The target was an EscE/YscE/SsaE family type III secretion system needle protein co-chaperone from Burkholderiales.

Target sequence, possibly a single domain: MPFKELNAQMQLVDELIPIRDKLQSLLMTNPVLNDQRYRASKVNLEKAMHSIISAADAIGYTPRQDE

Starting antibody Fv, with the heavy (H:) and light (L:) chains each numbered sequentially and target residues left unprefixed: VH: QVQLVQSGSELKKPGASVKVSCKASGYTFTDYYIHWVRQAPGQGLEWMGWINTKTGKPTYADDFKGRFVFSLDTSVSTAYLQISSLKAEDTAVYYCARADKVLKILDYWGQGTLVTVSS VL: DIVMTQSPLSLPVTPGEPASISCKSSQSVYSRRLRINYLAWYLQKPGQSPQLLIYWANMRFSGVPDRFSGSGSGTDFTLKISRVEAEDVGVYYCKQSYRGYAFGQGTKLEIK

Folding the sequences together gives this model.
């Protein structure tokens, strides 16, 4: 049972990280997001990216060393 | 907007104590840790530790275990740094900074508090 | 404890020219679980509090001009300024946040 739960938690985190990576790539390279007219959209996408990492961290079944 | 406002400069004699305050506004105080950072005159930044604003549990860097105490008053969204038995080498600017627990960044800083310890 | 070592410690630059600052950690600051390098860059302008420039090694913080860029992974990191402006003067610090927090010694950028 513990190994089955560990695998499911790791799989979900592994599914979340590519979504974060896509957002990060857009934030770094997309010229629309660097246009000041669309600053609110950039801020919201940054928040979305940060929320994905927060969710991935919270799914963790092993405490991180600095917690 | 997010703001950290620190108490004013202090002039102290060796052996005295000082308590620096850091009042936060513009956000939910317990959602973010508060870190303390020291900067001696002409020197670099030195991380002192943090305090968990939900639990009040401090964590100190090794060089700051002892005379340095972090505390909170969550009713007024304020963090405190107390330094006892002040020494001349404690002369520095002391900063508080807000830390995002997940991002592990110091995104907003107080203006700094100069503590001067001299005979 | 993770020690952060910056080079150079002093960086005189002509306005309009590029600048590059190196930061090396004594241990990896990379989280394999989250695929994040916990490395940030801060600038302290004369007489001011430090301000965040770059987080996660290469993400520009809100309001930071695109002439600032960060790169690197694991133990070796670089901050680049593509064209130095007068307002960029100050002391640059790298900081790891993987295991506790630790700052580098700082790099003082000056106009020569």

All structures and outcomes here came from computational prediction, and none was measured in an assay.

The first mutant combined L:I36→F in CDR-L1 with L:N58→T and L:M59→N in CDR-L2. L:I36 had rested on I53, L:N58 had hydrogen-bonded to Q24 and touched M28, and L:M59 had lain against Q24, M28 and M49. Modeling suggested that the binder lost much of its affinity. No reliable pose emerged. Crowding at I53, a lost hydrogen bond or a polar group among methionines could each have contributed.

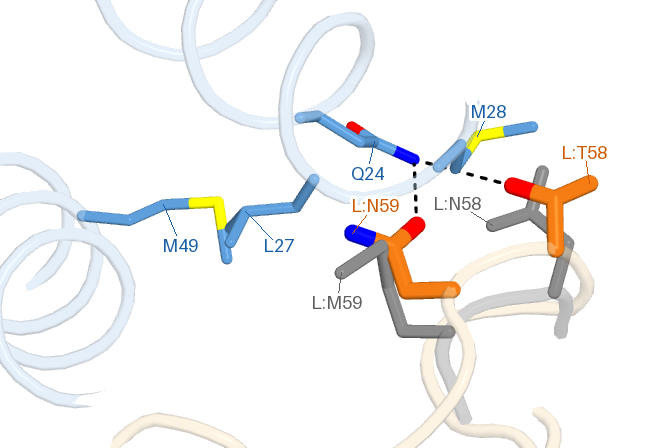
L:M59→N and L:N58→T near target Q24, L27, M28 and M49, with old side chains gray, new ones orange and target residues blue. Throughout, dashed lines are the polar contacts of just the one model drawn; the text goes by what most predictions agree on, which may be fewer bonds.

H:V102→M and H:K104→D came together in CDR-H3. The valine had contacted I53 and S54, while the lysine had formed a salt bridge with D66 and sat near the like-charged R64. The pair produced weaker predicted binding. The pose was uncertain, but methionine may have been too long for the helix surface, or aspartate may have repelled D66.

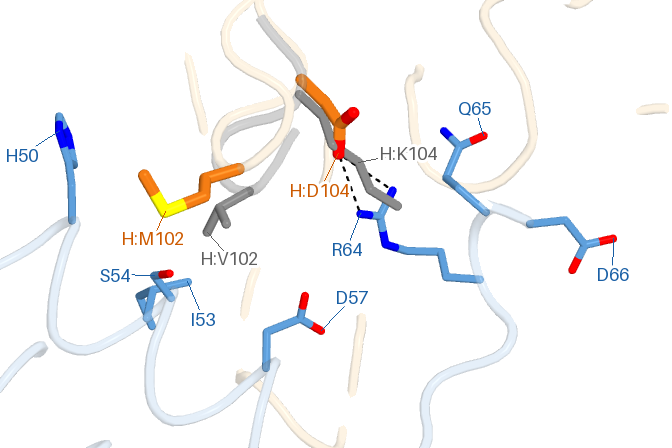
H:V102→M and H:K104→D with target H50, I53, S54, D57 and R64 through D66.

L:L34→E replaced a CDR-L1 leucine that packed against A56 and made a backbone hydrogen bond to R20. This mutation alone greatly weakened predicted binding. The complex could not be placed with confidence. A carboxylate was probably costly on a nonpolar patch next to the acidic D57.

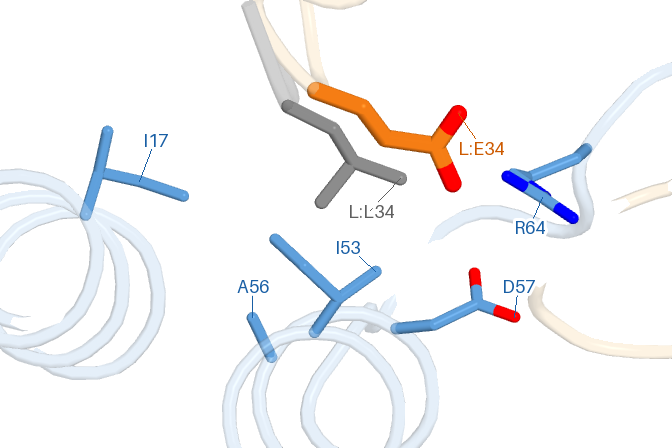
L:L34→E, laid onto the parent's pose, with target I17, I53, A56, D57 and R64.

Next came L:R35→Y with L:S97→H. The arginine had leaned on I17 and bonded to R20 through the backbone, and the CDR-L3 serine had only grazed D66. In the model, this mutant looked like a large step backward. It had no dependable pose, and although either ring might have crowded the interface, neither was tested alone.

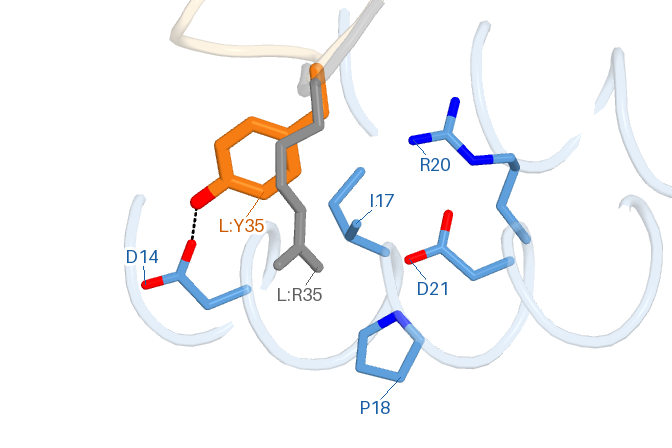
L:R35→Y with target D14, I17, P18, R20 and D21.

L:S62→T altered a CDR-L2 residue with no consistent target contact. Predicted binding was on par with that of the parent sequence, which was retained. Threonine brushed R39 and E46, suggesting a tolerant edge position. The H:K104–D66 salt bridge and L:R99–Q65 hydrogen bond disappeared at no evident cost.

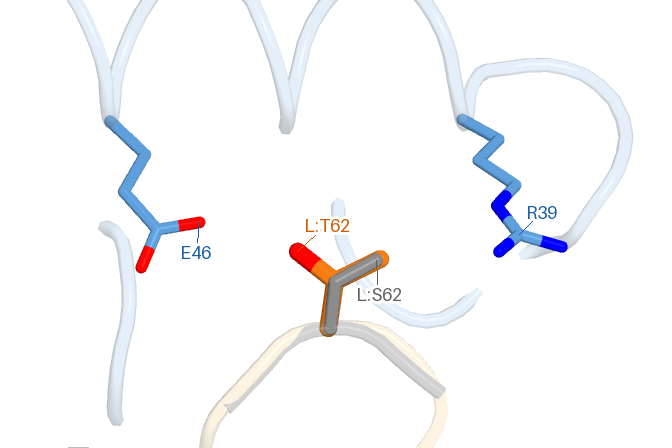
L:S62→T with target R39 and E46.

H:L103→I swapped a CDR-H3 leucine that sat against H50 for its isomer. The mutant's computed binding was judged better, and it became the parent sequence. Isoleucine reached both H50 and I53. H:V102 traded S54 for D57, and framework residue L:Y55 gained packing and a hydrogen bond with E46. Branching nearer the backbone may have settled the loop against the helix.

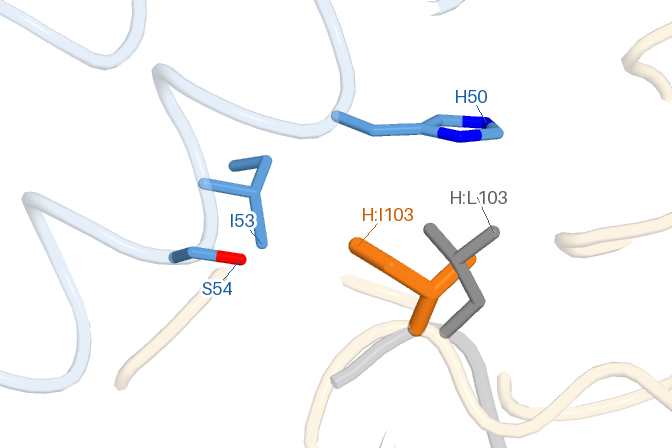
H:L103→I with target H50, I53 and S54.

H:K104→R was paired with L:R33→K. In this parent, H:K104 had no lasting target contact, while L:R33 in CDR-L1 formed a salt bridge with D57 but lay close to R64. Modeling suggested that the binder gained affinity, and both mutations were carried forward. H:R104 remained unengaged. L:K33 hydrogen-bonded to the backbone of D57, I59 and Y61, packed against D57, Y61 and P63, and made a backbone hydrogen bond with D66. Its compact ammonium group plausibly suited the carbonyls where the helix ended, although its contribution was not isolated.

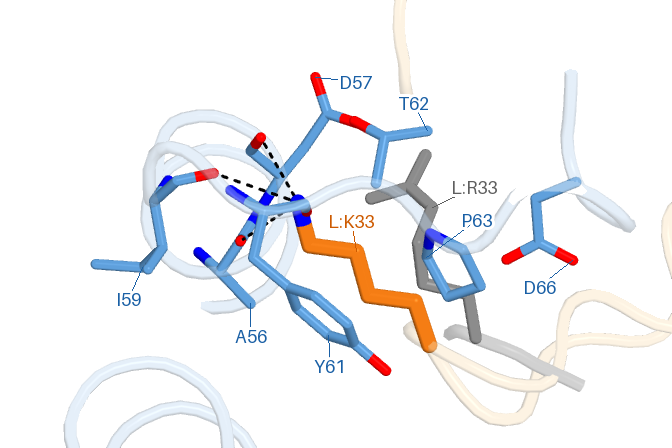
L:R33→K with target A56, D57, I59, Y61, T62, P63 and D66.

Three tyrosines changed in L:Y30→S, L:Y55→W and L:Y98→K. L:Y30 had skimmed Q65 and D66. L:Y55 had hydrogen-bonded to E46 and H50 and packed against both and M49, while L:Y98 had bonded to D66 and the Q65 backbone. The result was far weaker predicted binding. The pose shifted, leaving L:W55 only glancing off Q24 and M28, and L:S30 and L:K98 without stable contacts. New interactions, including an H:D100–H50 hydrogen bond, did not compensate. Losing the hydroxyl bonds at L:55 and L:98 was a likely cause.

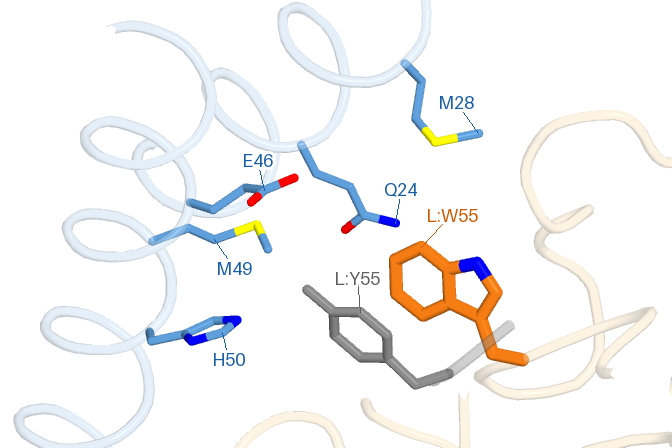
L:Y55→W with target Q24, M28, E46, M49 and H50.

H:I103→P replaced the isoleucine lying across H50 and I53. It left predicted binding essentially unchanged and was not kept. Proline touched only H50, while H:V102 regained S54 and L:R99 bonded to the D66 backbone. Direct contact with I53 therefore seemed dispensable here, perhaps because proline, like isoleucine, restricted the loop's shape.

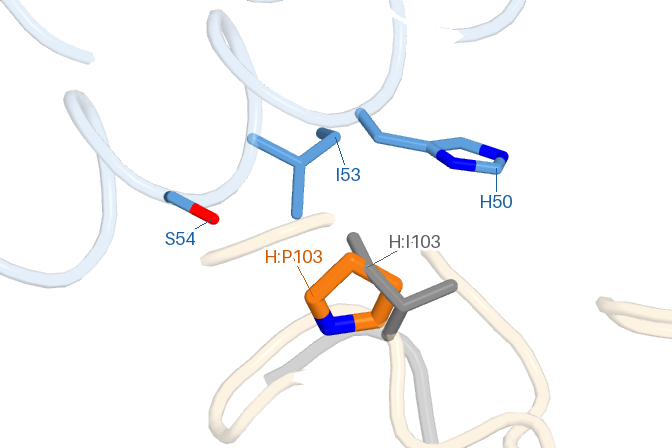
H:I103→P with target H50, I53 and S54.

H:K101→P and H:I105→M flanked that part of CDR-H3. The lysine had made no persistent contact, and the isoleucine had only brushed H50. Computationally, the mutant looked like a wash, and the parent sequence stayed. The replacements were just as peripheral, which probably explained the tolerance, and L:R60 lost its contact with M28.

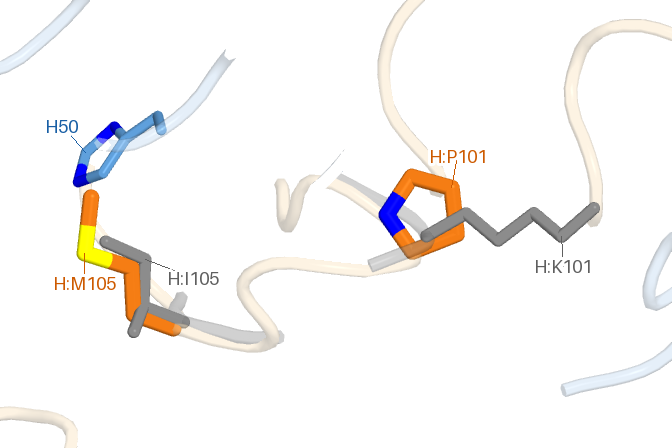
H:I105→M and H:K101→P with target H50.

H:I105→M, at the fringe of H50, was then combined with L:R35→N. In this parent, L:R35 formed a salt bridge with D14 besides its I17 packing and backbone bond to R20. Expected binding matched that of the parent sequence, so neither mutation was adopted. H:M105 again grazed H50, L:R60 again left M28, and L:N35 kept only the R20 bond. Arginine's reach to D14 and I17 apparently added little.

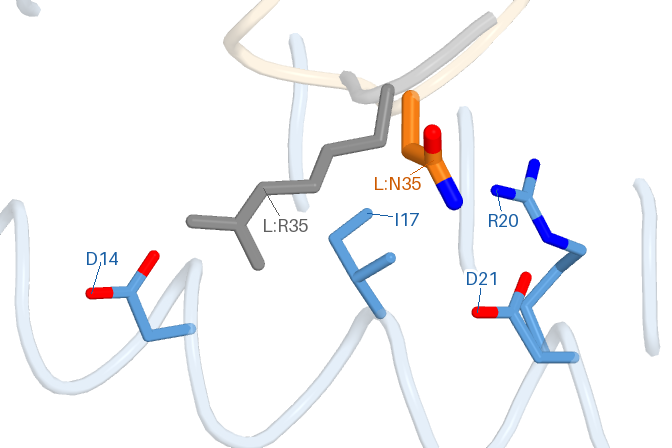
L:R35→N with target D14, I17, R20 and D21.

L:R60→W changed a CDR-L2 arginine that rested on M28. Predicted binding was judged equivalent, and the arginine stayed. Tryptophan also lay on M28, suggesting that this contact needed neither a charge nor a larger nonpolar surface.

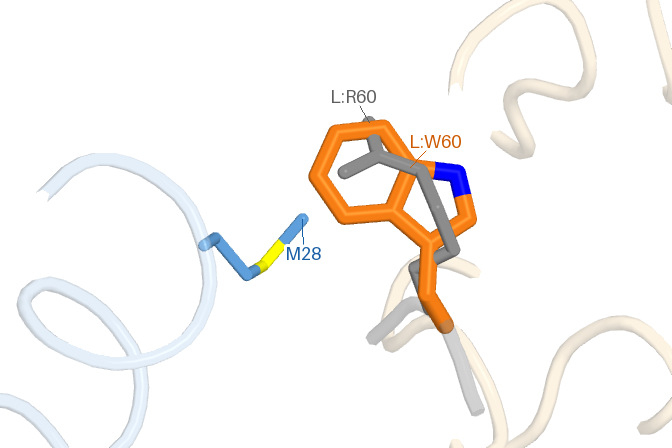
L:R60→W with target M28.

H:D100→E lengthened a CDR-H3 acid that had scarcely reached S54. Modeling suggested that the binder retained its affinity, and the parent sequence was unchanged. Glutamate made the same marginal contact, so the extra methylene apparently found no partner.

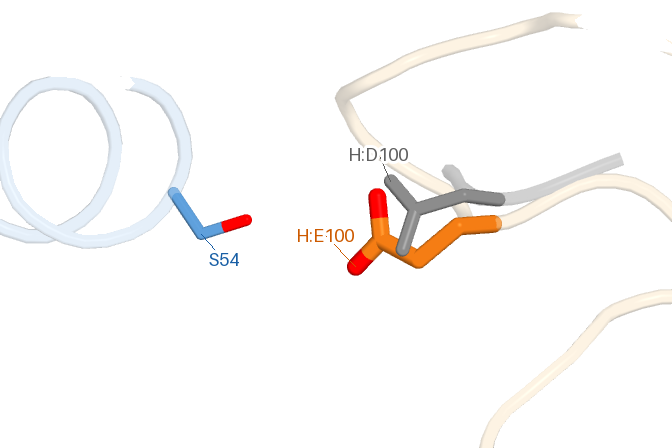
H:D100→E with target S54.

H:P58→T, H:V102→A and L:R35→N were introduced together. The CDR-H2 proline had no regular target contact, the valine packed against I53 and D57, and the arginine engaged D14, I17 and R20. The combination produced tighter predicted binding and became the parent sequence. H:T58 stayed clear of the target, H:A102 contacted I53, S54 and D57, and L:N35 kept the R20 bond while adding a hydrogen bond to D21. H:K101 gained a salt bridge with D57 and L:N58 gained packing on M28, whereas L:K33 lost its D57 packing and L:M59 left Q24 and M28. Alanine may have let CDR-H3 sit closer to the helix, but no mutant separated its effect from the others.

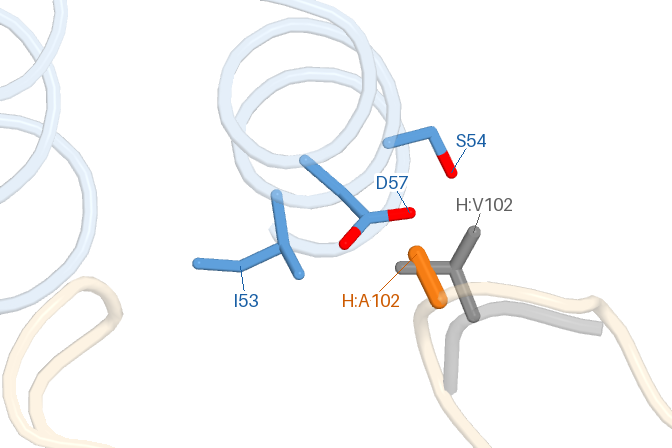
H:V102→A with target I53, S54 and D57.

H:I103→L was tested with L:I36→V and L:F61→M. H:I103 had covered H50 and I53, L:I36 had pressed on I53, and L:F61 had made slight contact with E46. These mutations weakened predicted binding and were dropped. Leucine touched only H50, valine barely reached R20 and I53, and methionine had no stable contact. L:M59 recovered Q24 and M28, but the H:K101 salt bridge, H:A102–D57 contact and L:Y55–E46 bond were lost. The result agreed with the earlier preference for isoleucine over leucine at H:103, though shortening L:36 may also have mattered.

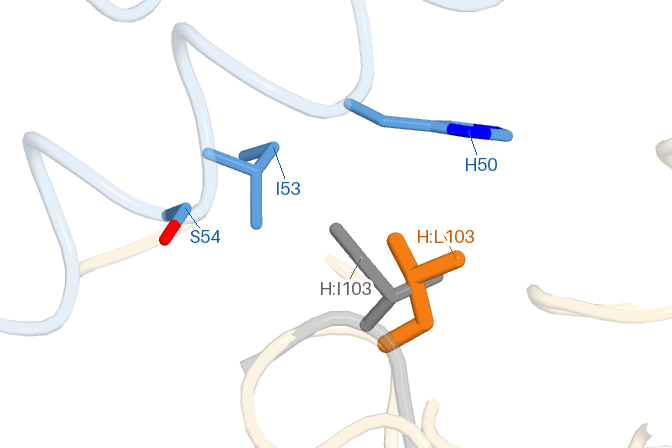
H:I103→L with target H50, I53 and S54.

The best design carried H:P58→T, H:V102→A, H:L103→I, H:K104→R, L:R33→K and L:R35→N. It had a confidently modeled interface and far better predicted binding than the start.

Final sequence: VH: QVQLVQSGSELKKPGASVKVSCKASGYTFTDYYIHWVRQAPGQGLEWMGWINTKTGKTTYADDFKGRFVFSLDTSVSTAYLQISSLKAEDTAVYYCARADKAIRILDYWGQGTLVTVSS VL: DIVMTQSPLSLPVTPGEPASISCKSSQSVYSRKLNINYLAWYLQKPGQSPQLLIYWANMRFSGVPDRFSGSGSGTDFTLKISRVEAEDVGVYYCKQSYRGYAFGQGTKLEIK

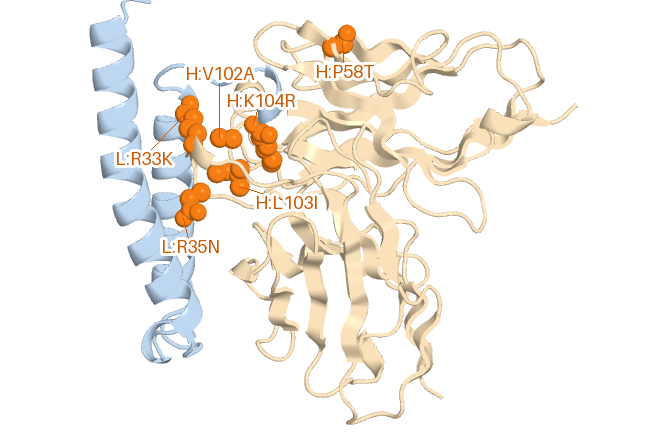
The final complex, with the target pale blue, the binder pale orange and side chains that differ from the start as orange spheres.

For this target, the predictions favored close nonpolar packing on the helix face bearing M49, H50, I53 and A56. That meant a small residue at H:102, isoleucine or proline at H:103, and retention of L:L34, L:I36, L:W56 and L:M59, although L:W56 was never varied.

Around that core, the favored design used lysines at H:101 for D57 and at L:33 for the backbone at the helix's end. Tyrosines at L:55 and L:98 bonded to E46, H50 and D66, and asparagines at L:35 and L:58 served R20, D21 and Q24. Several of these preferences rested on combined mutations, and the substitutions tried at H:100, H:105, L:60 and L:62 offered no gain.

The clearest thing to avoid was an acid at L:34. More tentatively, the predictions disfavored bulkier residues at H:102, L:36 and L:97, a ring at L:35, an acid at H:104, and replacement of the hydrogen-bonding tyrosines.